# Mutating a minibinder against an hAT-like transposase domain

The target was the hAT-like transposase RNase-H fold domain-containing protein from Maleae, possibly just one domain of it.

Target sequence: MKNLRLSVFRHGFNSSECRKTAENALSRIRMLKQEKALKAETSTDIARDWDELLIRVKTTEHLLDLYVLFESFCKSVLDNLSIMEEQKKFPAEVKEAITSLIFAAPTCTKDVPELMTLRKIFEKKYGEKFVSEETNLQSPDCAVNLAMVMKLRYYYEEAAKIENRKLKANV

Starting minibinder sequence: MKELSSRQVAAIIIVNIVLDMMDSTGSKDFDLRKAAKELKKKVLDGEGDEDEAFEKMKKIFEAVKKE

Co-folded model of the target and the binder:
Amino acid sequence: MKNLRLSVFRHGFNSSECRKTAENALSRIRMLKQEKALKAETSTDIARDWDELLIRVKTTEHLLDLYVLFESFCKSVLDNLSIMEEQKKFPAEVKEAITSLIFAAPTCTKDVPELMTLRKIFEKKYGEKFVSEETNLQSPDCAVNLAMVMKLRYYYEEAAKIENRKLKANV
Amino acid sequence: MKELSSRQVAAIIIVNIVLDMMDSTGSKDFDLRKAAKELKKKVLDGEGDEDEAFEKMKKIFEAVKKE
């Protein structure tokens, strides 16, 4: 008599790929954090006044805080892979982490491409419509971390434009 | 500690920019250079109030800029 092979709940969720992708994201984020700290130790930029210096410092501080949030979310996903394998419903324990990573992914594609891979994995598991509703900041069901949204927007929408102009000016 | 907080990185950026300004202007103010390094160390060790530390960094920056 052959033992029946238990058909596991892996249809629609590849937890091995999710683990590898989240681990790769963590590794890249840690590398980026170290790169920013090294650049701080070797900076050759000259600030013209205190307010300009503060803008540069706050830009870096917000980016590093953003990377700390990404690390926390990736670790939360890794810690909850077993629950995600066992349940079809969106686990409350990881809801903030998943929705926040999905929200940030398109903005961070050049810096942390693994976030788009994670977004695709989560969209396949939970459905694109459900994920869209959970990451819509205007939706009452939105669980996205608002501190992350503020730091993401600060760096990529406002301060990055200023930083790029100064680099082009070669001052 | 291997990993720096965002505040510690901010302090390193400020001190390095101040020291680079001193090098660019040819400053010979060794006391001011020492003060910048000591303030950086206090921030990294978590000593004192952060707002007070940033005000002292501002004063050092302004003093270097006058040169």
């Amino acid at each position: 008599m052959k033992n029946l092979r238990l058909s596991v709940f892996r249809h629609g969720f590849n937890s091995s790929e999710c683990r590898k992708t989240a681990e790769n994201a963590l590794s890249r984020i840690r590398m980026l954090k170290q790169e920013k700290a090294l650049k701080a130790e070797t900076s050759t930029d000259i600030a013209r006044d205190w307010d300009e210096l503060l803008i540069r410092v706050k830009t870096t501080e917000h980016l590093l805080d953003l990377y700390v949030l990404f690390e926390s979310f990736c670790k939360s996903v890794l810690d909850n892979l077993s629950i995600m394998e066992e349940q079809k419903k969106f686990p409350a324990e990881v809801k903030e982490a998943i929705t926040s990573l999905i929200f940030a992914a398109p903005t961070c594609t050049k810096d942390v491409p693994e976030l788009m891979t994670l977004r695709k994995i989560f969209e396949k598991k939970y459905g694109e419509k459900f994920v869209s509703e959970e990451t819509n900041l205007q939706s009452p069901d939105c669980a996205v971390n608002l501190a992350m949204v503020m730091k993401l927007r600060y760096y990529y929408e406002e301060a990055a434009k200023i930083e790029n102009r100064k680099l082009k000016a070669n001052v | 500690m291997k990993e720096l907080s965002s505040r510690q990185v901010a302090a390193i950026i400020i001190v390095n920019i101040v020291l680079d300004m001193m090098d660019s202007t040819g400053s010979k103010d060794f006391d001011l250079r020492k003060a910048a390094k000591e303030l950086k160390k206090k921030v990294l060790d978590g000593e004192g109030d952060e707002d007070e530390a940033f005000e002292k960094m501002k004063k050092i920056f302004e003093a270097v800029k006058k040169e």

All structures and outcomes below were computed, and none was tested by experiment.

## Round 1: R7Y/M57I

Binder Arg7, in helix 1, formed a salt bridge with target Glu61, while binder Met57, in helix 3, packed against target Trp50. R7Y/M57I came out behind the starting design in the prediction, with no reliable binding mode. Tyrosine cannot supply arginine's charge, and branched isoleucine lacks methionine's reach, so either mutation could have been responsible.

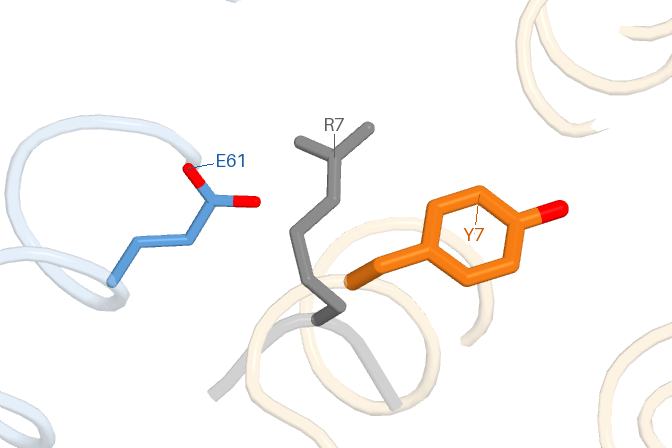
R7Y beside target Glu61, with the old side chain in gray, the new one in orange and the target in blue. Each close-up shows one of several predicted models, with close polar atoms joined by dashes; the text goes by what most predictions agree on, which may be fewer bonds.

## Round 2: E38D/L44K

Binder Glu38 and Leu44, both in helix 2, had no persistent contact with the target. The calculation favored E38D/L44K, which became the running best.

Asp38 remained out of contact, but Lys44 packed against target Glu41 and formed a salt bridge with it. Binder Ala10 also gained contact with target Val57, and binder Ile17 with target Asp45. The charge pair is a plausible explanation, although neither mutation was tested alone.

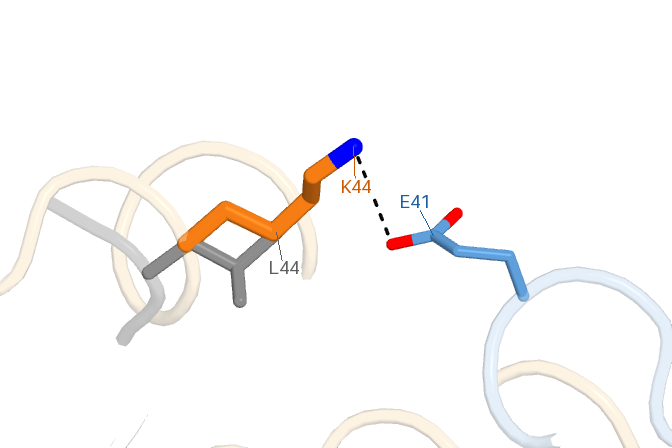
L44K near target Glu41, with the old binder superimposed on the new pose.

## Round 3: K58R/F61L

In helix 3, binder Lys58 rested on target Trp50, and binder Phe61 touched target Ala47, Asp49, Trp50 and Leu53. K58R/F61L was inferior to the running best by the score.

Arg58 still met Trp50, but Leu61 retained only Trp50, and binder Arg7, Ala10 and Ile12 lost packing contacts. Leucine probably covered this patch less fully than the aromatic ring, though Arg58 may have contributed.

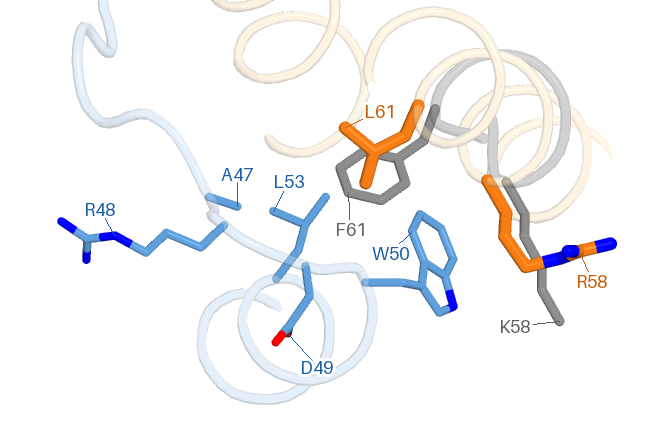
F61L and K58R with target Ala47, Arg48, Asp49, Trp50 and Leu53.

## Round 4: F61R

F61R alone replaced the binder ring lying against target Trp50, Leu53 and their neighbors. It came out behind in the prediction, and the complex could not be modelled with confidence. Arginine can pair with aspartate or stack on tryptophan, but here it apparently could not substitute for a broad nonpolar surface.

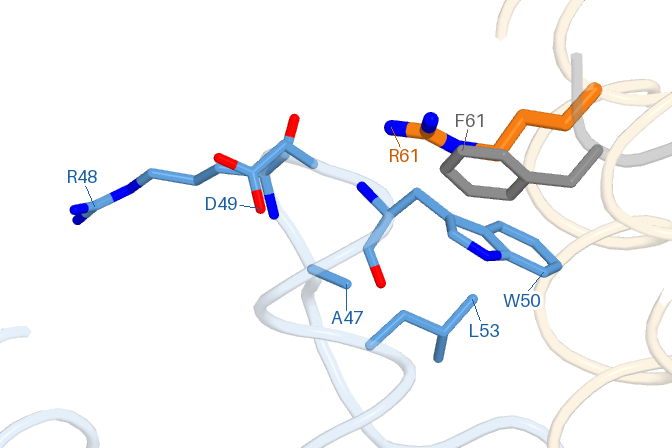
F61R beside target residues Ala47 through Trp50 and Leu53.

## Round 5: K58S

K58S shortened the binder lysine that lay against target Trp50. The calculation disfavored it. Ser58 still touched Trp50, while binder Ala10 lost target Val57. Lysine's long hydrocarbon stem may cover the indole ring better, but the contacts did not clearly explain the result.

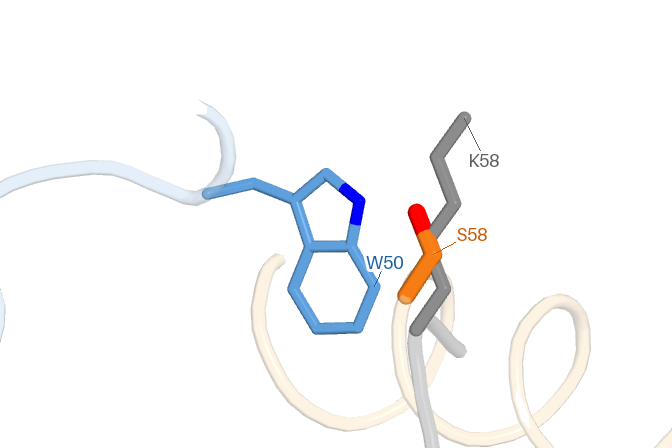
K58S next to target Trp50.

## Round 6: I14H/K65L

Binder Ile14, in helix 1, packed against target Trp50, Leu53 and Val57. Binder Lys65, in helix 3, hydrogen-bonded to the backbone of target Arg48. I14H/K65L came out far behind in the prediction.

No dependable pose emerged. A polar histidine is likely to suit that hydrophobic patch poorly, and a leucine side chain cannot hydrogen-bond, but the two effects were not separated.

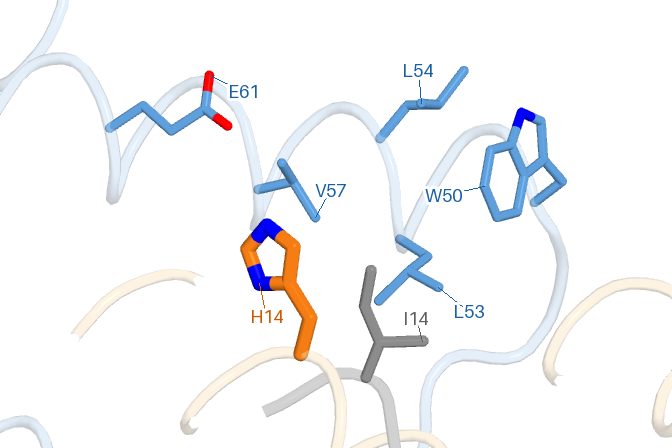
I14H with target Trp50, Leu53, Leu54, Val57 and Glu61.

## Round 7: I13Q/D20A

Along helix 1, binder Ile13 touched target Ala40, Val57 and Thr60, and binder Asp20 touched target Thr44. Superior by the score, I13Q/D20A became the running best.

Gln13 kept the packing on Ala40 and Val57 and hydrogen-bonded to Thr60. Ala20 still touched Thr44, while binder Ile12 lost target Ala40. Glutamine may suit this mixed surface by offering both a nonpolar stem and a polar tip. Alanine could also have helped by stabilizing the helix or removing a negative charge near the target's acidic loop.

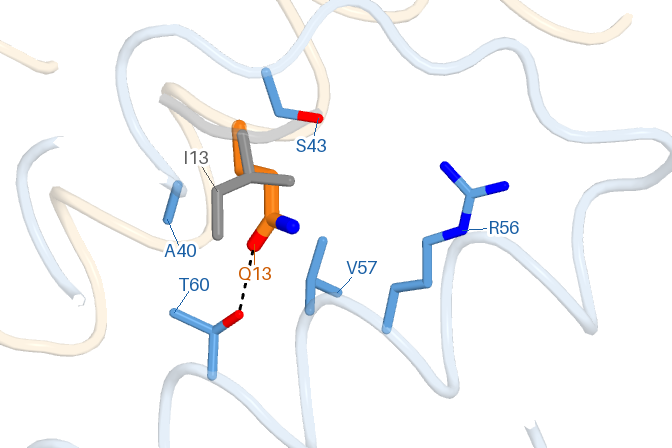
I13Q among target Ala40, Ser43, Arg56, Val57 and Thr60.

## Round 8: F54W/F61S

In helix 3, binder Phe54 touched target Leu54, while binder Phe61 covered target Asp49, Trp50 and Leu53. F54W/F61S was disfavored by the calculation.

The new tryptophan met target Val57 instead, and Ser61 touched only target Trp50. Binder Ile14 lost Trp50, and binder Lys65 lost its backbone hydrogen bond. This again suggested a need for the ring at binder position 61, though F54W may have shared the blame.

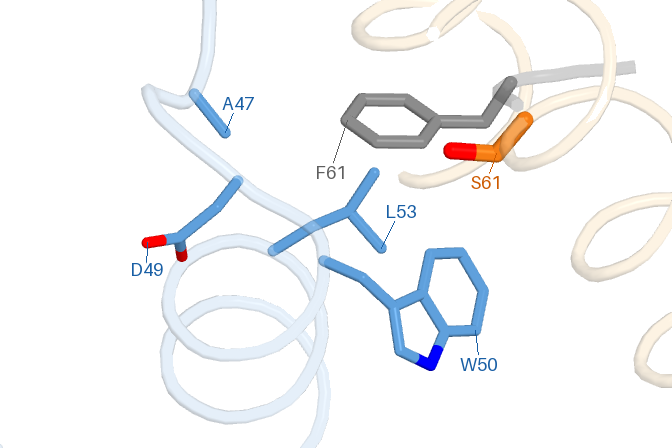
F61S with target Ala47, Asp49, Trp50 and Leu53.

## Round 9: M21E/S24D

Binder Met21, in helix 1, packed against target Ile46, which binder Ser24 only grazed. M21E/S24D came out about level in the prediction and was not kept.

Glu21 brushed target Ile46 and Ala47, while Asp24 packed on Ile46. Binder Ala10 and Phe54 gained contacts, and the hydrogen bond from binder Lys65 moved to the backbone of Ala47. This edge of the interface may be exposed enough to tolerate charges.

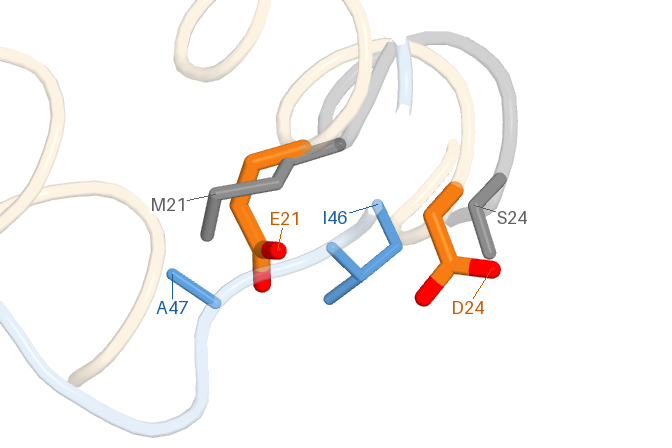
M21E and S24D near target Ile46 and Ala47.

## Round 10: A10P/Q13F

Binder Ala10 touched target Val57, and binder Gln13 packed on target Ala40 and Val57 while hydrogen-bonding to Thr60. By the score, A10P/Q13F was far inferior.

The prediction found no convincing placement for the binder. Proline could have distorted helix 1, while phenylalanine added bulk and could not make the hydrogen bond. Either might account for the result.

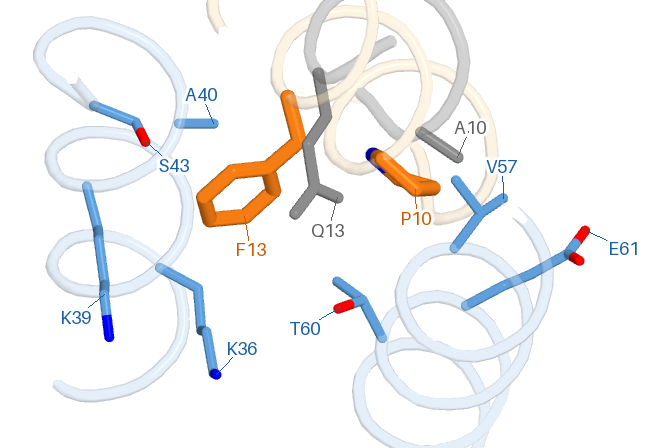
Q13F and A10P facing target residues including Ala40, Val57, Thr60 and Glu61.

## Round 11: S6L/F61L

Binder Ser6, early in helix 1, touched target Glu61 and Leu64 and hydrogen-bonded to target Asp65. Binder Phe61 lay on target Asp49, Trp50 and Leu53. The calculation strongly disfavored S6L/F61L and gave no trustworthy pose.

F61L had left the binder docked in round 3, so replacing the small, hydrogen-bonding serine probably added to the damage. The other residues differed between those rounds, however, which limits the comparison.

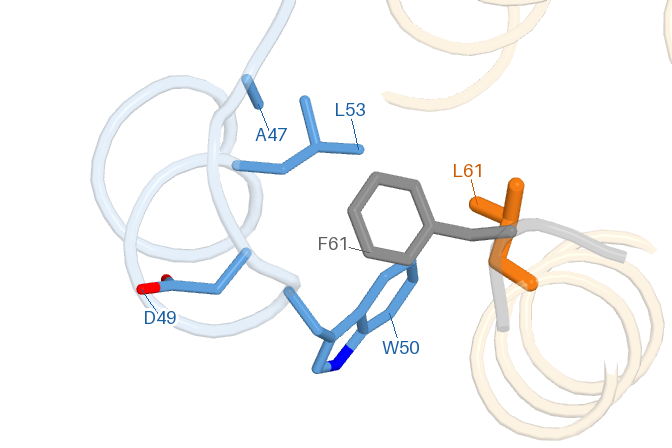
F61L near target Ala47, Asp49, Trp50 and Leu53, with the variant superimposed on the earlier design's pose.

## Round 12: A11L

Binder Ala11, in helix 1, made no lasting contact with the target. A11L came out ahead in the prediction and was carried forward as the running best.

Leu11 made no lasting contact either. Binder Ser6 gained a hydrogen bond to the backbone of target Asp65, and binder Ala10 took over from Ser6 in packing on target Glu61. The benefit was presumably indirect, perhaps through firmer packing within the binder.

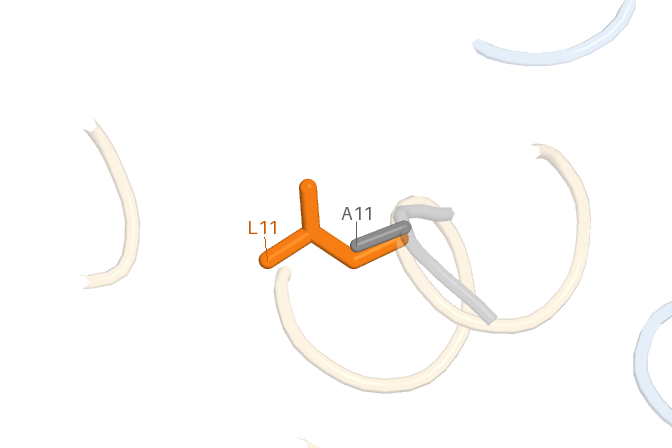
A11L, with no target residue close enough to be drawn.

## Round 13: M21L

M21L exchanged the binder methionine on target Ile46 for another hydrophobic residue. The score was essentially unchanged, and Met21 stayed. Leu21 only skimmed target Ile46 and Ala47. Binder Leu4 gained target Glu41, while binder Arg7 lost its salt bridge. Together with round 9, this suggested that position 21 was permissive.

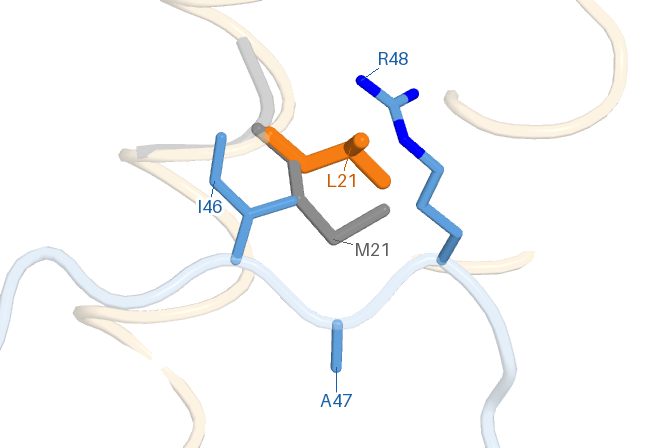
M21L beside target Ile46, Ala47 and Arg48.

## Round 14: K65D

K65D reversed the charge of the binder lysine that hydrogen-bonded to the backbone of target Arg48. The calculation showed no real preference, so the running best stood.

Asp65 of the binder made only glancing contact with Arg48, while binder Ser6 and Val9 gained packing on target Glu61 and Glu41, respectively. The hydrogen bond thus seemed dispensable, making I14H the likelier, though unproven, culprit in round 6.

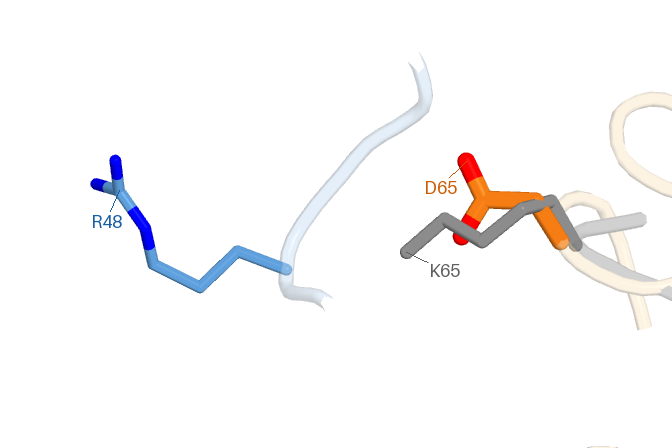
K65D next to target Arg48.

## Round 15: S6D/R7I

Binder Ser6 hydrogen-bonded to both the side chain and backbone of target Asp65, and binder Arg7 paired with target Glu61. S6D/R7I fell far behind in the prediction.

The pose shifted, leaving Asp6 scarcely in reach of Glu61 and Ile7 without a stable partner. Binder Phe61 gained target Ala47, but binder Glu3 lost its salt bridge to target Lys33, and binder Val9 and Ala10 lost packing. Adding a negative charge while removing a positive one probably set up repulsion with this acidic patch.

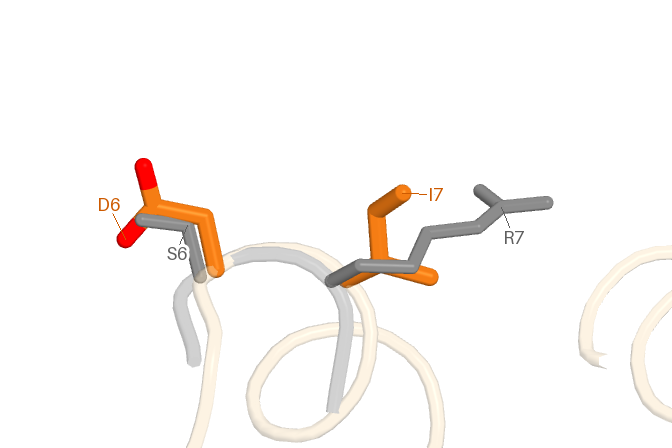
S6D and R7I, with the old binder superimposed on the new pose and no target residue near enough to be drawn.

## Round 16: I17T/T25I

In helix 1, binder Ile17 packed against target Ile46, Ala47 and Leu53, whereas binder Thr25 had no regular partner on the target. The calculation favored I17T/T25I, making it the running best.

Thr17 preserved that packing and added a hydrogen bond to the backbone of target Asp45. Ile25 stayed out of contact, while binder Leu4 and Val9 gained target Glu41, and binder Ser6 regained target Glu61. Threonine's methyl and hydroxyl groups plausibly suit a site where nonpolar side chains adjoin exposed loop backbone, though T25I may have helped indirectly.

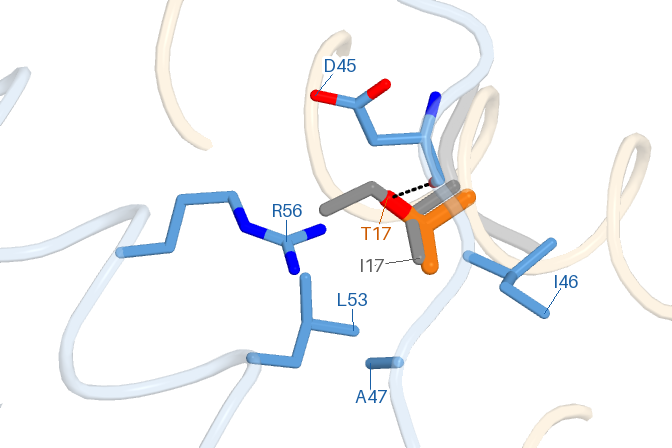
I17T with target Asp45, Ile46, Ala47, Leu53 and Arg56.

## The final design

The best design overall carried A11L/I13Q/T17 in helix 1, the last from I17T, together with D20A/T25I/E38D/L44K. It was far superior to the starting design by the score, and its interface was predicted with confidence. The Arg7 and Lys44 salt bridges seen earlier were not among its modelled contacts.

Final sequence: MKELSSRQVALIQIVNTVLAMMDSIGSKDFDLRKAAKDLKKKVKDGEGDEDEAFEKMKKIFEAVKKE

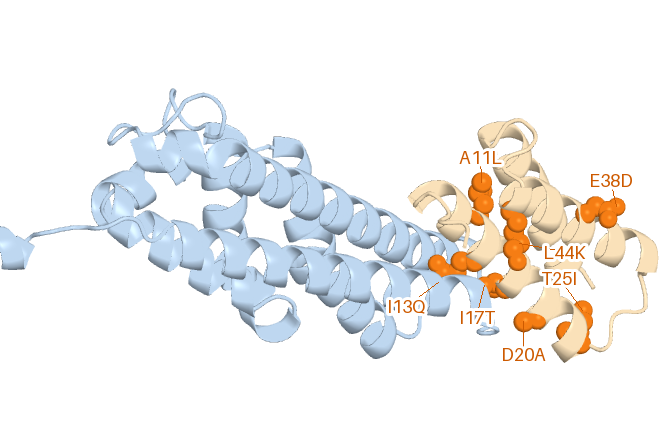
The whole final complex, with the target in pale blue, the binder in pale orange and the side chains that differ from the start as orange spheres.

## What this target wants from a binder

The predictions favored hydrophobic coverage of target Trp50, Leu53, Leu54 and Val57, shared among binder Ile14, Phe54, Phe61 and the stem of Lys58. The clearest evidence concerned positions 58 and 61, where single mutations were disfavored.

Bordering that patch, the favored designs used side chains that both pack and hydrogen-bond: binder Gln13 against target Thr60, and binder Thr17 against the loop at target Asp45, with a small alanine at position 20. Near target Glu61 and Asp65, the predictions favored keeping binder Ser6 and Arg7. Leucine at binder position 11 helped without steady target contact, while positions 21, 24 and 65 tolerated the changes tried in rounds 9, 13 and 14.

The calculations argued against shrinking or charging binder Phe61 and against shortening Lys58. Less certainly, because these came in pairs, they disfavored a polar residue at position 14, proline at 10, an aromatic ring at 13, and a bulky or acidic residue at 6.